# Shaping a nanobody against Pcc1

The target is the transcription factor Pcc1 from a Desulfurococcaceae archaeon.

Target sequence: MRLGITYRVRADSSVLNALHRALVPEILSLPSTCTGEVSTTQSDLVILVECSSLSKLRAVNNNLIGLVILLLRIVGELSNDRDST

Starting nanobody, numbered sequentially along the chain: QVQLQESGGGLVQAGGSLTLSCAVSGLTFDLYIMGWFRQAPGKEREFVAAISGSGRSTYYTDSVKGRFTISRDNAKNTVFLQMNSLKPEDTAVYYCAATTYVSSRGYYGESKFQYWGQGTQVTVSS

In silico complex, binder last:
């Protein structure tokens, strides 16, 4: 059984570039029971993960979501500083 | 504005070598997987080779493995295709392409590439 989740993160390009840099190693290091993809557009970053079981998908998802949230908080603080200049 | 500009194409004898270059501007270059595709007359465009943003991972179609080498210089925003032991069936227009798409499976289909050059002709005479 193949189970998948797709995320779409809409943000400024600098935020998306930072997310992409952080996510590529995670996508490339997925366990063999999972596959993943990441890409960006002008305004979106899209992540797709598929796994052979729900427990594997949940574990990968928790790791990826945690990373995304952490980075969005960090970059959001930096963007406020950049916007003031 | 993103620009990809191929160069280095030309006429070469079978068994010979050529190096293609692609200069890239308007991108944060090291984020992009770079690829080479080719299109022979009357055929659909096909994947030749790809290289990850860091340059650590390379991928080749079977017909060019051992003969072609993809590389990149991130300081110069340039990707290269070294073509050795050229055969008449390598005759095609070669296209440079760029994408932020990364897959754990390493597959790089034409539809995943976001930006394309205009192509450079490679002709291999027998």
């Amino acid at each position: 059984m193949r189970l998948g989740i797709t995320y779409r993160v809409r943000a400024d390009s600098s935020v998306l570039n930072a997310l992409h840099r952080a996510l590529v190693p995670e996508i490339l290091s997925l366990p063999s029971t999972c596959t993943g993809e990441v890409s960006t557009t002008q305004s979106d970053l899209v992540i797709l993960v598929e796994c052979s079981s729900l427990s594997k998908l949940r574990a990968v998802n928790n790791n990826l979501i945690g990373l995304v949230i952490l980075l969005l908080r960090i970059v959001g603080e930096l963007s406020n500083d950049r916007d003031s200049t | 504005q993103v620009q990809l500009q191929e160069s280095g194409g030309g006429l070469v004898q079978a068994g010979g070598s050529l190096t293609l270059s692609c200069a890239v501007s308007g991108l944060t270059f090291d984020l992009y997987i770079m690829g080479w595709f080719r299109q022979a007359p009357g055929k659909e465009r096909e994947f030749v080779a790809a290289i990850s943003g860091s340059g650590r991972s390379t991928y080749y179609t079977d017909s060019v493995k051992g003969r072609f080498t993809i590389s990149r210089d991130n300081a110069k925003n340039t990707v290269f295709l070294q073509m050795n032991s050229l055969k008449p069936e390598d005759t095609a227009v070669y296209y440079c392409a760029a994408t932020t798409y990364v897959s754990s499976r390493g597959y790089y289909g034409e539809s995943k590439f976001q930006y394309w050059g205009q192509g450079t002709q490679v002709t291999v005479s027998s």

Every structure and outcome here is a computed prediction, and none has been checked in the lab.

## The CDR3 and CDR1 loops

Q: Round 1 makes T100G and S103T in the binder's CDR3. How does the pair fare?

A: It ranks far lower, so the starting design remains the running best. Binder T100 rests against target H20 and hydrogen-bonds to both H20 and T40, while binder S103 only grazes the target. The variant cannot be placed reliably, leaving its contacts unknown. Losing the threonine side chain is the likelier cause, though the substitutions are not separated.

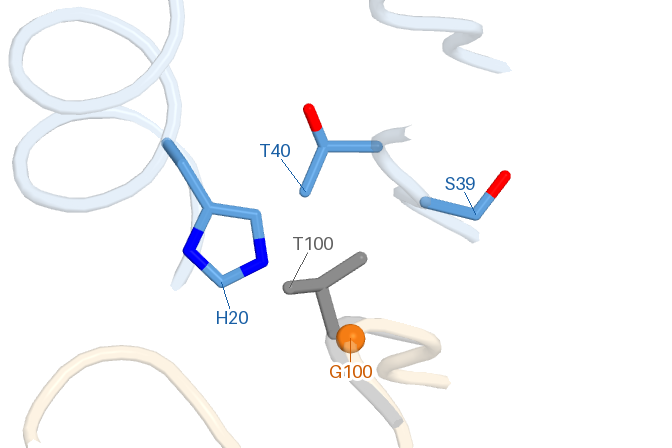
T100G beside target H20, S39 and T40, with the old side chain in gray, the new residue in orange and the target in blue. Throughout, dashed lines are the polar contacts of just the one model drawn; only those that persist from model to model count as bonds in the text.

Q: What happens in round 2, with D30R in CDR1 and S104D in CDR3?

A: This variant also ranks far lower and is dropped. Binder D30 forms a salt bridge with target R21, and binder S104 hydrogen-bonds to the backbone of target G36. No dependable model of the new complex emerges, but either change could hurt: arginine would face another positive charge, and aspartate cannot donate a hydrogen bond as serine's hydroxyl can.

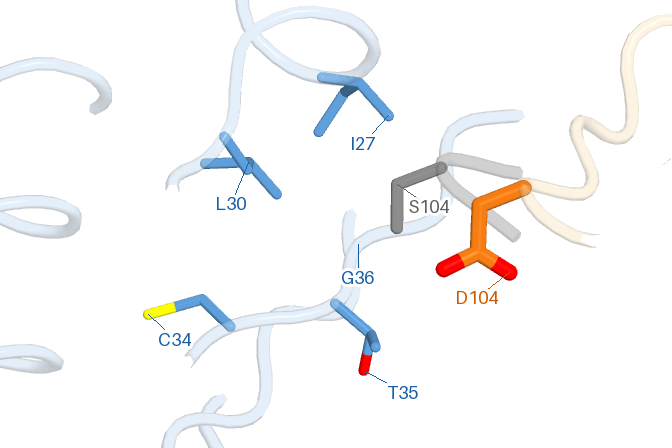
S104D, laid onto the earlier design's pose, near target I27, L30, C34, T35 and G36.

Q: Round 3 tries I33T alone, in CDR1. Does it matter?

A: Yes, the design ranks higher and becomes the running best. Neither isoleucine nor threonine keeps a lasting contact with the target here, so the contacts do not explain the gain.

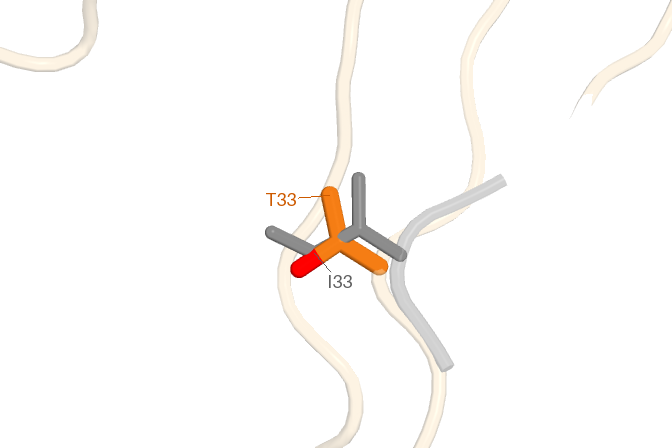
I33T, with no target residue near enough to draw.

Q: What comes of adding L31I in CDR1 and G109D in CDR3 in round 4?

A: The pair ranks higher, and both join T33 in the running best. Binder I31 lies against target N17 and R21, just as leucine does, while binder position 109 makes no consistent contact in either form. Isoleucine branches closer to the backbone and may fit this helical surface better, but the credit could belong to either substitution.

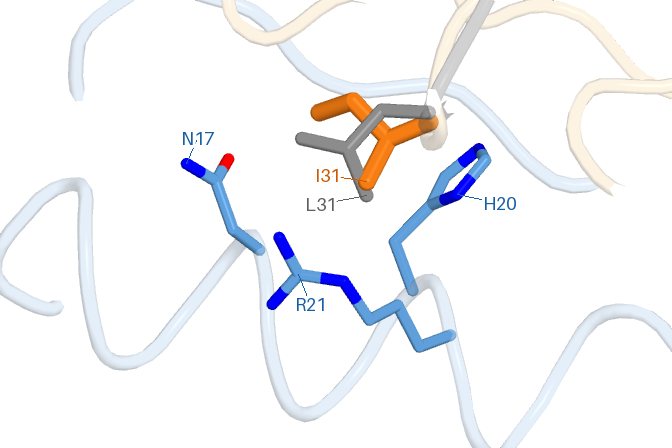
L31I next to target N17, H20 and R21.

Q: How does an aromatic ring do at the same position, with I31Y in round 5?

A: It ranks lower, and I31 stays. Tyrosine still leans on target N17 and R21, and binder Q114 even recovers a hydrogen bond to the target T40 backbone that has lapsed since the start. The contacts show no obvious loss, though the ring may be too bulky to sit comfortably.

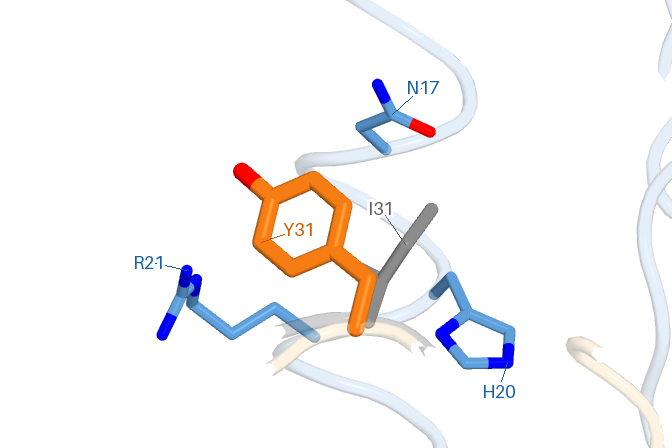
I31Y next to target N17, H20 and R21.

## Further along CDR3, and over to CDR2

Q: Round 6 replaces neighboring CDR3 tyrosines with Y107N and Y108F. Where does that land?

A: Higher, making this the new running best. Neither position holds onto the target before or after. Elsewhere, binder T28 gains a hydrogen bond to target N17, and binder Q114 regains its bond to the target T40 backbone. This suggests an indirect effect on how the loops settle, which cannot be assigned to either substitution alone.

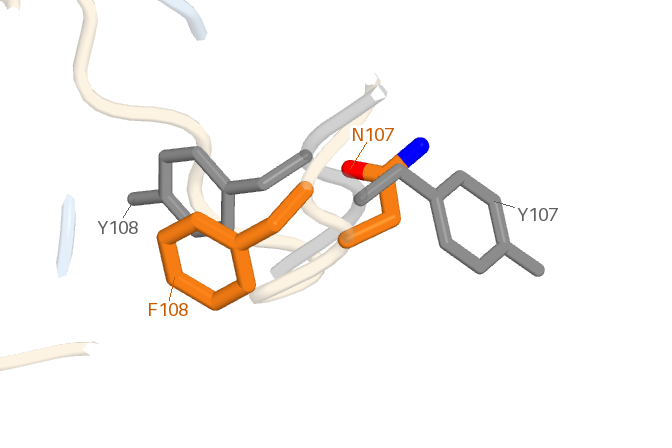
Y107N and Y108F, with no target residue within drawing range.

Q: What do R105N and Q114K, both in CDR3, do in round 7?

A: The ranking is essentially unchanged, and neither is kept. Binder R105 packs against target T35 but sits near the like charge of target R2. Asparagine removes that charge along with most of the packing, and binder K114 loses the bond to target T40. Relief from repulsion may offset the lost contacts, or all of these may matter little.

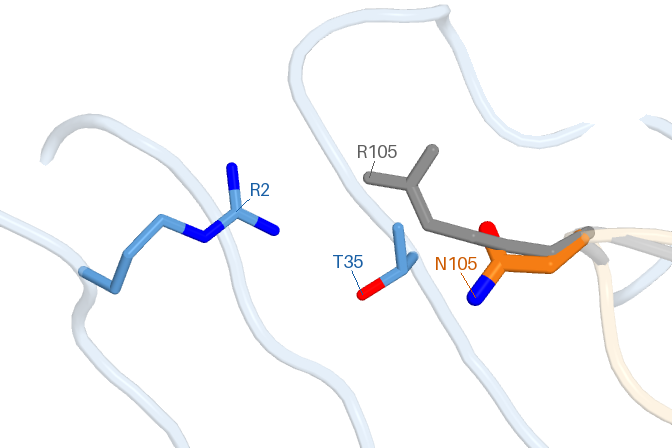
R105N with target R2 and T35.

Q: Round 8 moves to CDR2 with Y59L. What is the result?

A: The variant ranks lower, so tyrosine remains. Binder Y59 only brushes target L28, and leucine makes no lasting contact at all. So light a touch is a thin explanation, and the tyrosine may also support the binder's own loops.

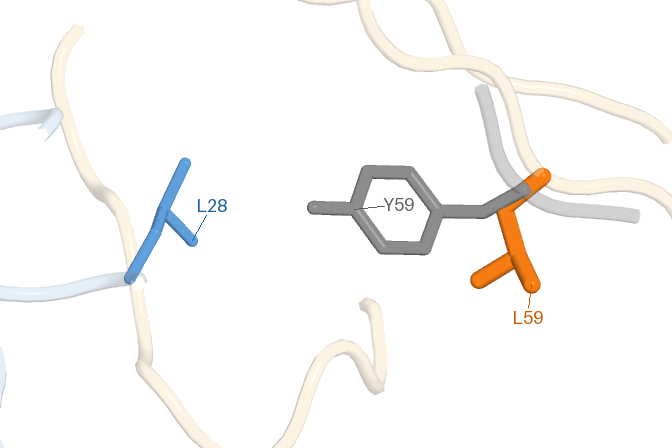
Y59L with target L28.

## Facing the target's strand and helix

Q: How does S104L, a larger and nonpolar side chain in CDR3, fare in round 9?

A: It ranks lower and is discarded. Binder S104 sits against target I27 and bonds to the target G36 backbone through both its own backbone and its hydroxyl. Leucine keeps the backbone pairing and shifts its packing to target L28 and L30, but cannot make the side-chain bond. That bond appears to be worth more than the new packing, even with binder R105 no longer close to target R2.

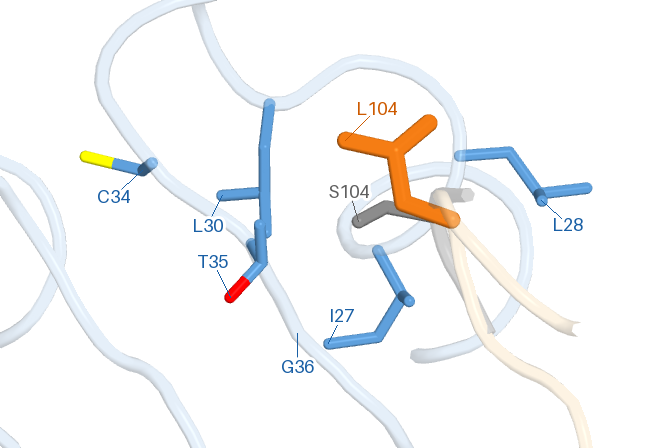
S104L among target I27, L28, L30, C34, T35 and G36.

Q: Round 10 combines the CDR1 reversion I31L with S104G. What follows?

A: The design ranks far lower, and the running best stands. Binder L31 still meets target N17 and R21. Glycine retains the backbone pairing with target G36 but gives up the hydroxyl bond and the contact with target I27, and it may loosen the loop. The reversion could share the blame.

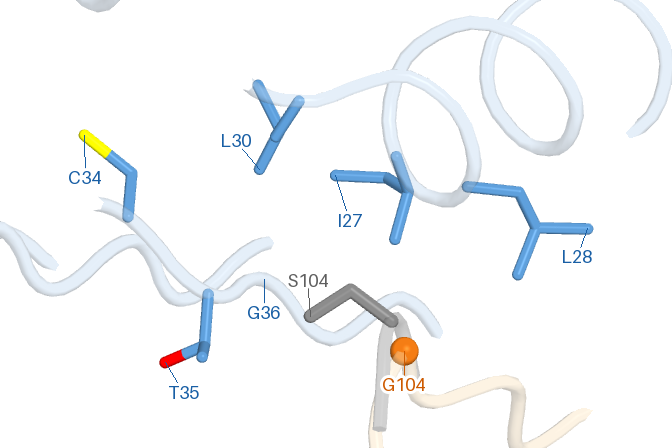
S104G among target I27, L28, L30, C34, T35 and G36.

Q: What about D30M on its own, in CDR1, in round 11?

A: Methionine ranks far lower, so D30 is retained. The salt bridge to target R21 gives way to simple packing against that arginine. With no companion substitution to cloud the result, this is good evidence that the charge pair matters to predicted binding, and it agrees with round 2.

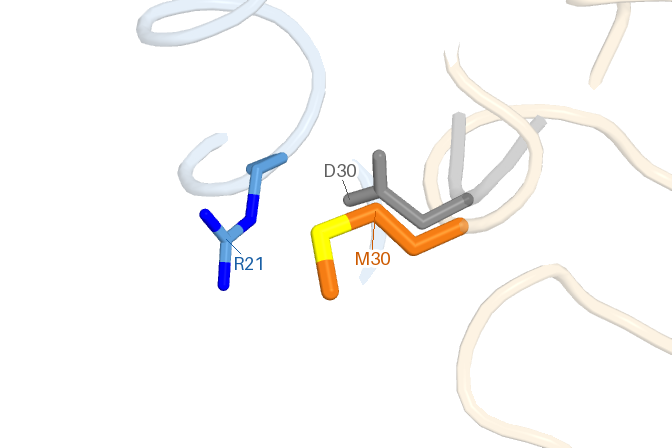
D30M beside target R21.

Q: Round 12 pairs T28D in CDR1 with T100N in CDR3. How do they rank?

A: Far lower, and both are dropped. Binder D28 keeps the hydrogen bond to target N17 and adds a salt bridge to target R21. Binder N100 preserves threonine's bonds to target H20 and T40 and adds packing on the latter. The only visible loss is binder Q114's bond to target T40, which also disappears in round 7 without a net penalty. The contacts therefore leave this large fall unexplained.

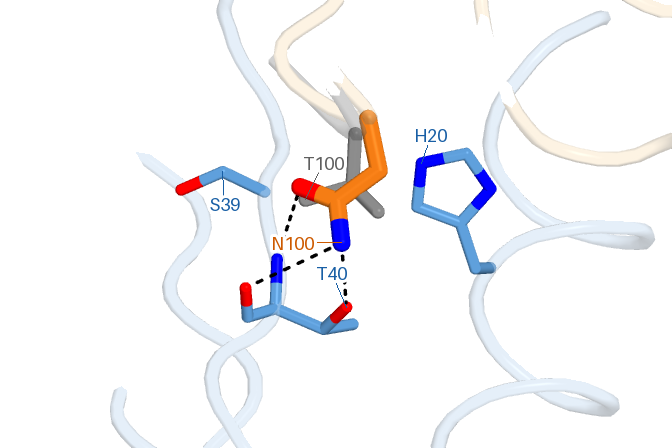
T100N beside target H20, S39 and T40.

Q: Do the adjacent CDR3 substitutions S104N and R105D shift anything in round 13?

A: The design ranks about level with the running best and does not replace it. Binder N104 keeps the bonding to target G36, adds a bond to the target C34 backbone, and trades packing on target I27 for L28, L30 and T35. Binder D105 removes the like-charge pairing with target R2 but scarcely reaches T35. Meanwhile binder S103 gains a bond to the target G36 backbone and contact with E37. Asparagine may be tolerated at 104 because, like serine, its side chain can donate a hydrogen bond.

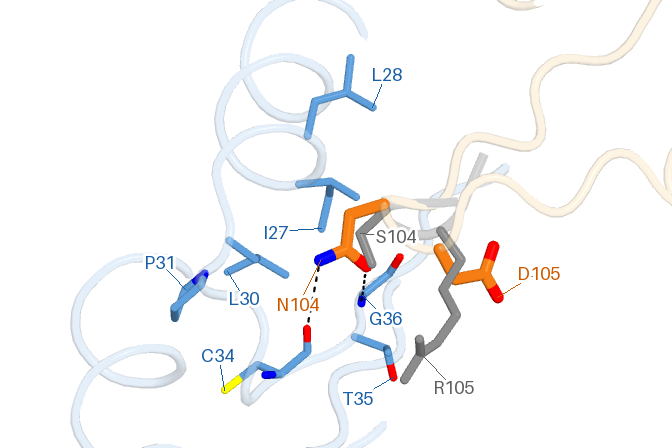
S104N and R105D with target I27, L28, L30, P31, C34, T35 and G36.

Q: Round 14 lengthens a CDR3 side chain with S103Q. What changes?

A: The ranking holds steady, and serine stays. Binder S103 skims target I27, L28, G36 and E37, whereas glutamine settles against E37. The extra contact brings no evident benefit, perhaps because ordering a long, flexible side chain has its own cost.

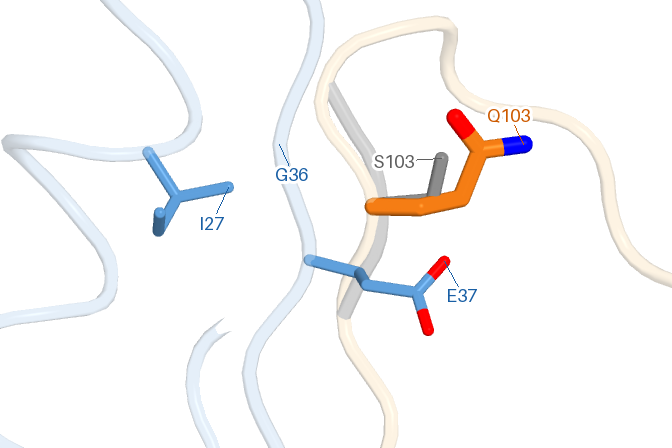
S103Q near target I27, G36 and E37.

Q: In round 15, I31L comes with Y101F in CDR3. How does this combination do?

A: It ranks lower and is set aside. Phenylalanine keeps the ring against target E37 and S39 but lacks the hydroxyl that bonds to E37. Binder L31 still contacts target N17 and R21, although binder T28 loses its bond to that asparagine. Either missing hydrogen bond could contribute, so the hydroxyl's value is not isolated.

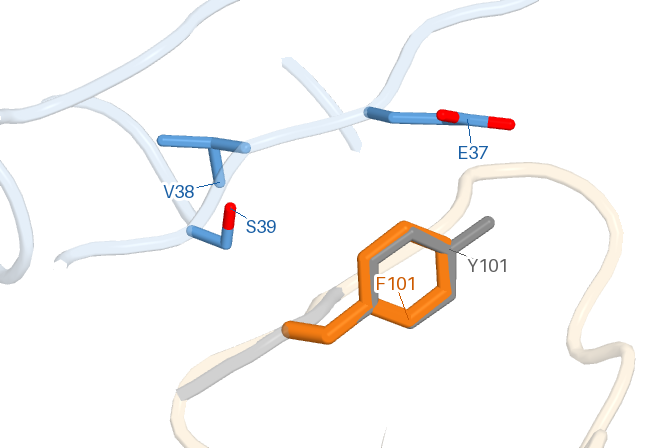
Y101F beside target E37, V38 and S39.

Q: What does trimming the CDR3 serine with S103A do in round 16?

A: Alanine ranks about the same and is not adopted. It makes the same glancing contacts with target I27, L28, G36 and E37. Together with round 14, this suggests that binder position 103 has little need of its hydroxyl.

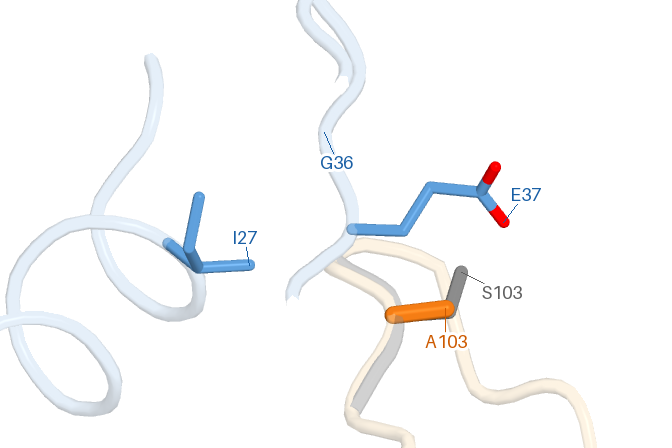
S103A near target I27, G36 and E37.

## CDR1 position 28, alongside CDR3

Q: Round 17 makes T28E in CDR1 and S103G in CDR3. Where does the variant end up?

A: It ranks lower, leaving the running best in place. Binder E28 keeps the bond to target N17, packs against it and forms a salt bridge with target R21. Binder G103 stays in light contact, and binder R105 is no longer near target R2. These favorable-looking changes do not account for the result. Glycine might make CDR3 too flexible, or glutamate might compete with binder D30 for target R21.

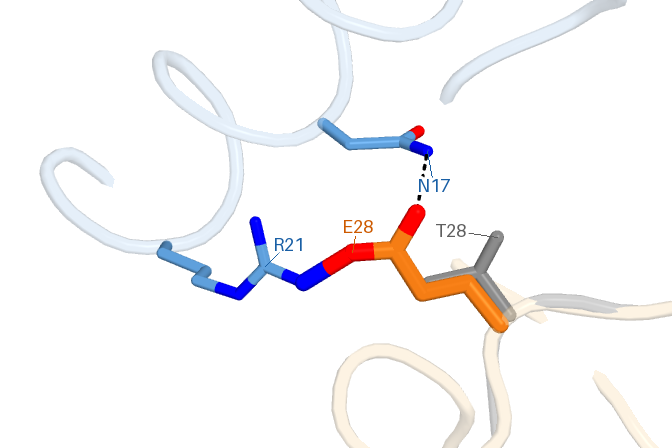
T28E with target N17 and R21.

Q: And T28D with the CDR3 substitution R105S, in round 18?

A: This pair ranks lower too and is not kept. Binder D28 again holds the bond to target N17 and adds a bridge to R21, while binder S105 loses both the packing on target T35 and the nearby like charge. Other replacements of R105 appear in designs that rank level, which points suspicion at D28, although it is never tried alone.

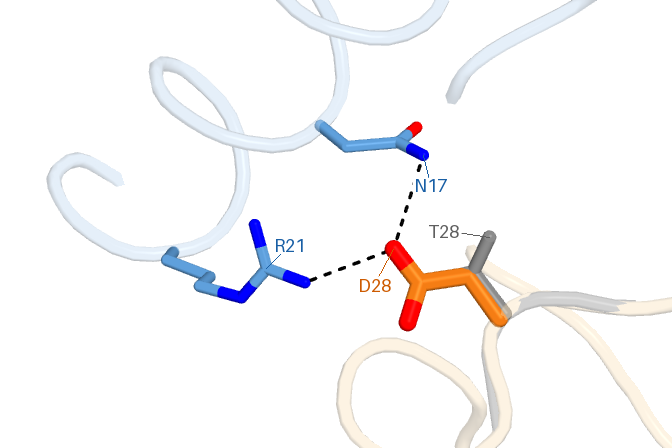
T28D with target N17 and R21.

## The whole interface

The overall best is the round 6 design, carrying L31I, I33T, Y107N, Y108F and G109D. It ranks far higher than the start, and its interface is predicted with confidence.

Final sequence: QVQLQESGGGLVQAGGSLTLSCAVSGLTFDIYTMGWFRQAPGKEREFVAAISGSGRSTYYTDSVKGRFTISRDNAKNTVFLQMNSLKPEDTAVYYCAATTYVSSRGNFDESKFQYWGQGTQVTVSS

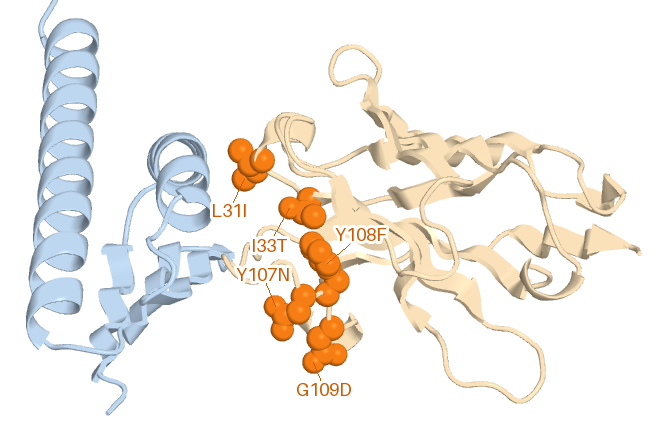
The final complex, with the target in pale blue, the binder in pale orange and side chains that differ from the start as orange spheres.

The predictions favor a CDR3 that runs along the target's strand, with binder V102 and S104 pairing backbone to backbone with target V38 and G36. V102, which is never varied, also sets a nonpolar side chain against target V24 and L28. They favor threonine at binder position 100, between target H20 and T40, and probably tyrosine at 101, against target E37 and S39. Position 104 appears to want a compact hydrogen-bond donor, while 103 accepts serine, alanine or glutamine, and 105 and 114 seem fairly forgiving.

On the target's helix, the models favor an acidic binder D30 opposite target R21, a medium-sized nonpolar residue such as isoleucine at 31, and a neutral T28 bonding to target N17. Binder Y59 is worth keeping, as are T33, N107, F108 and D109, which arrive in higher-ranking designs without lasting target contacts of their own.

The predictions argue against removing the charge at binder position 30, or placing tyrosine at 31 or leucine at 104. Less firmly, because these come only in pairs, they disfavor glycine at 100, 103 or 104, asparagine at 100, aspartate at 104 and an acid at 28, even when that acid adds a salt bridge.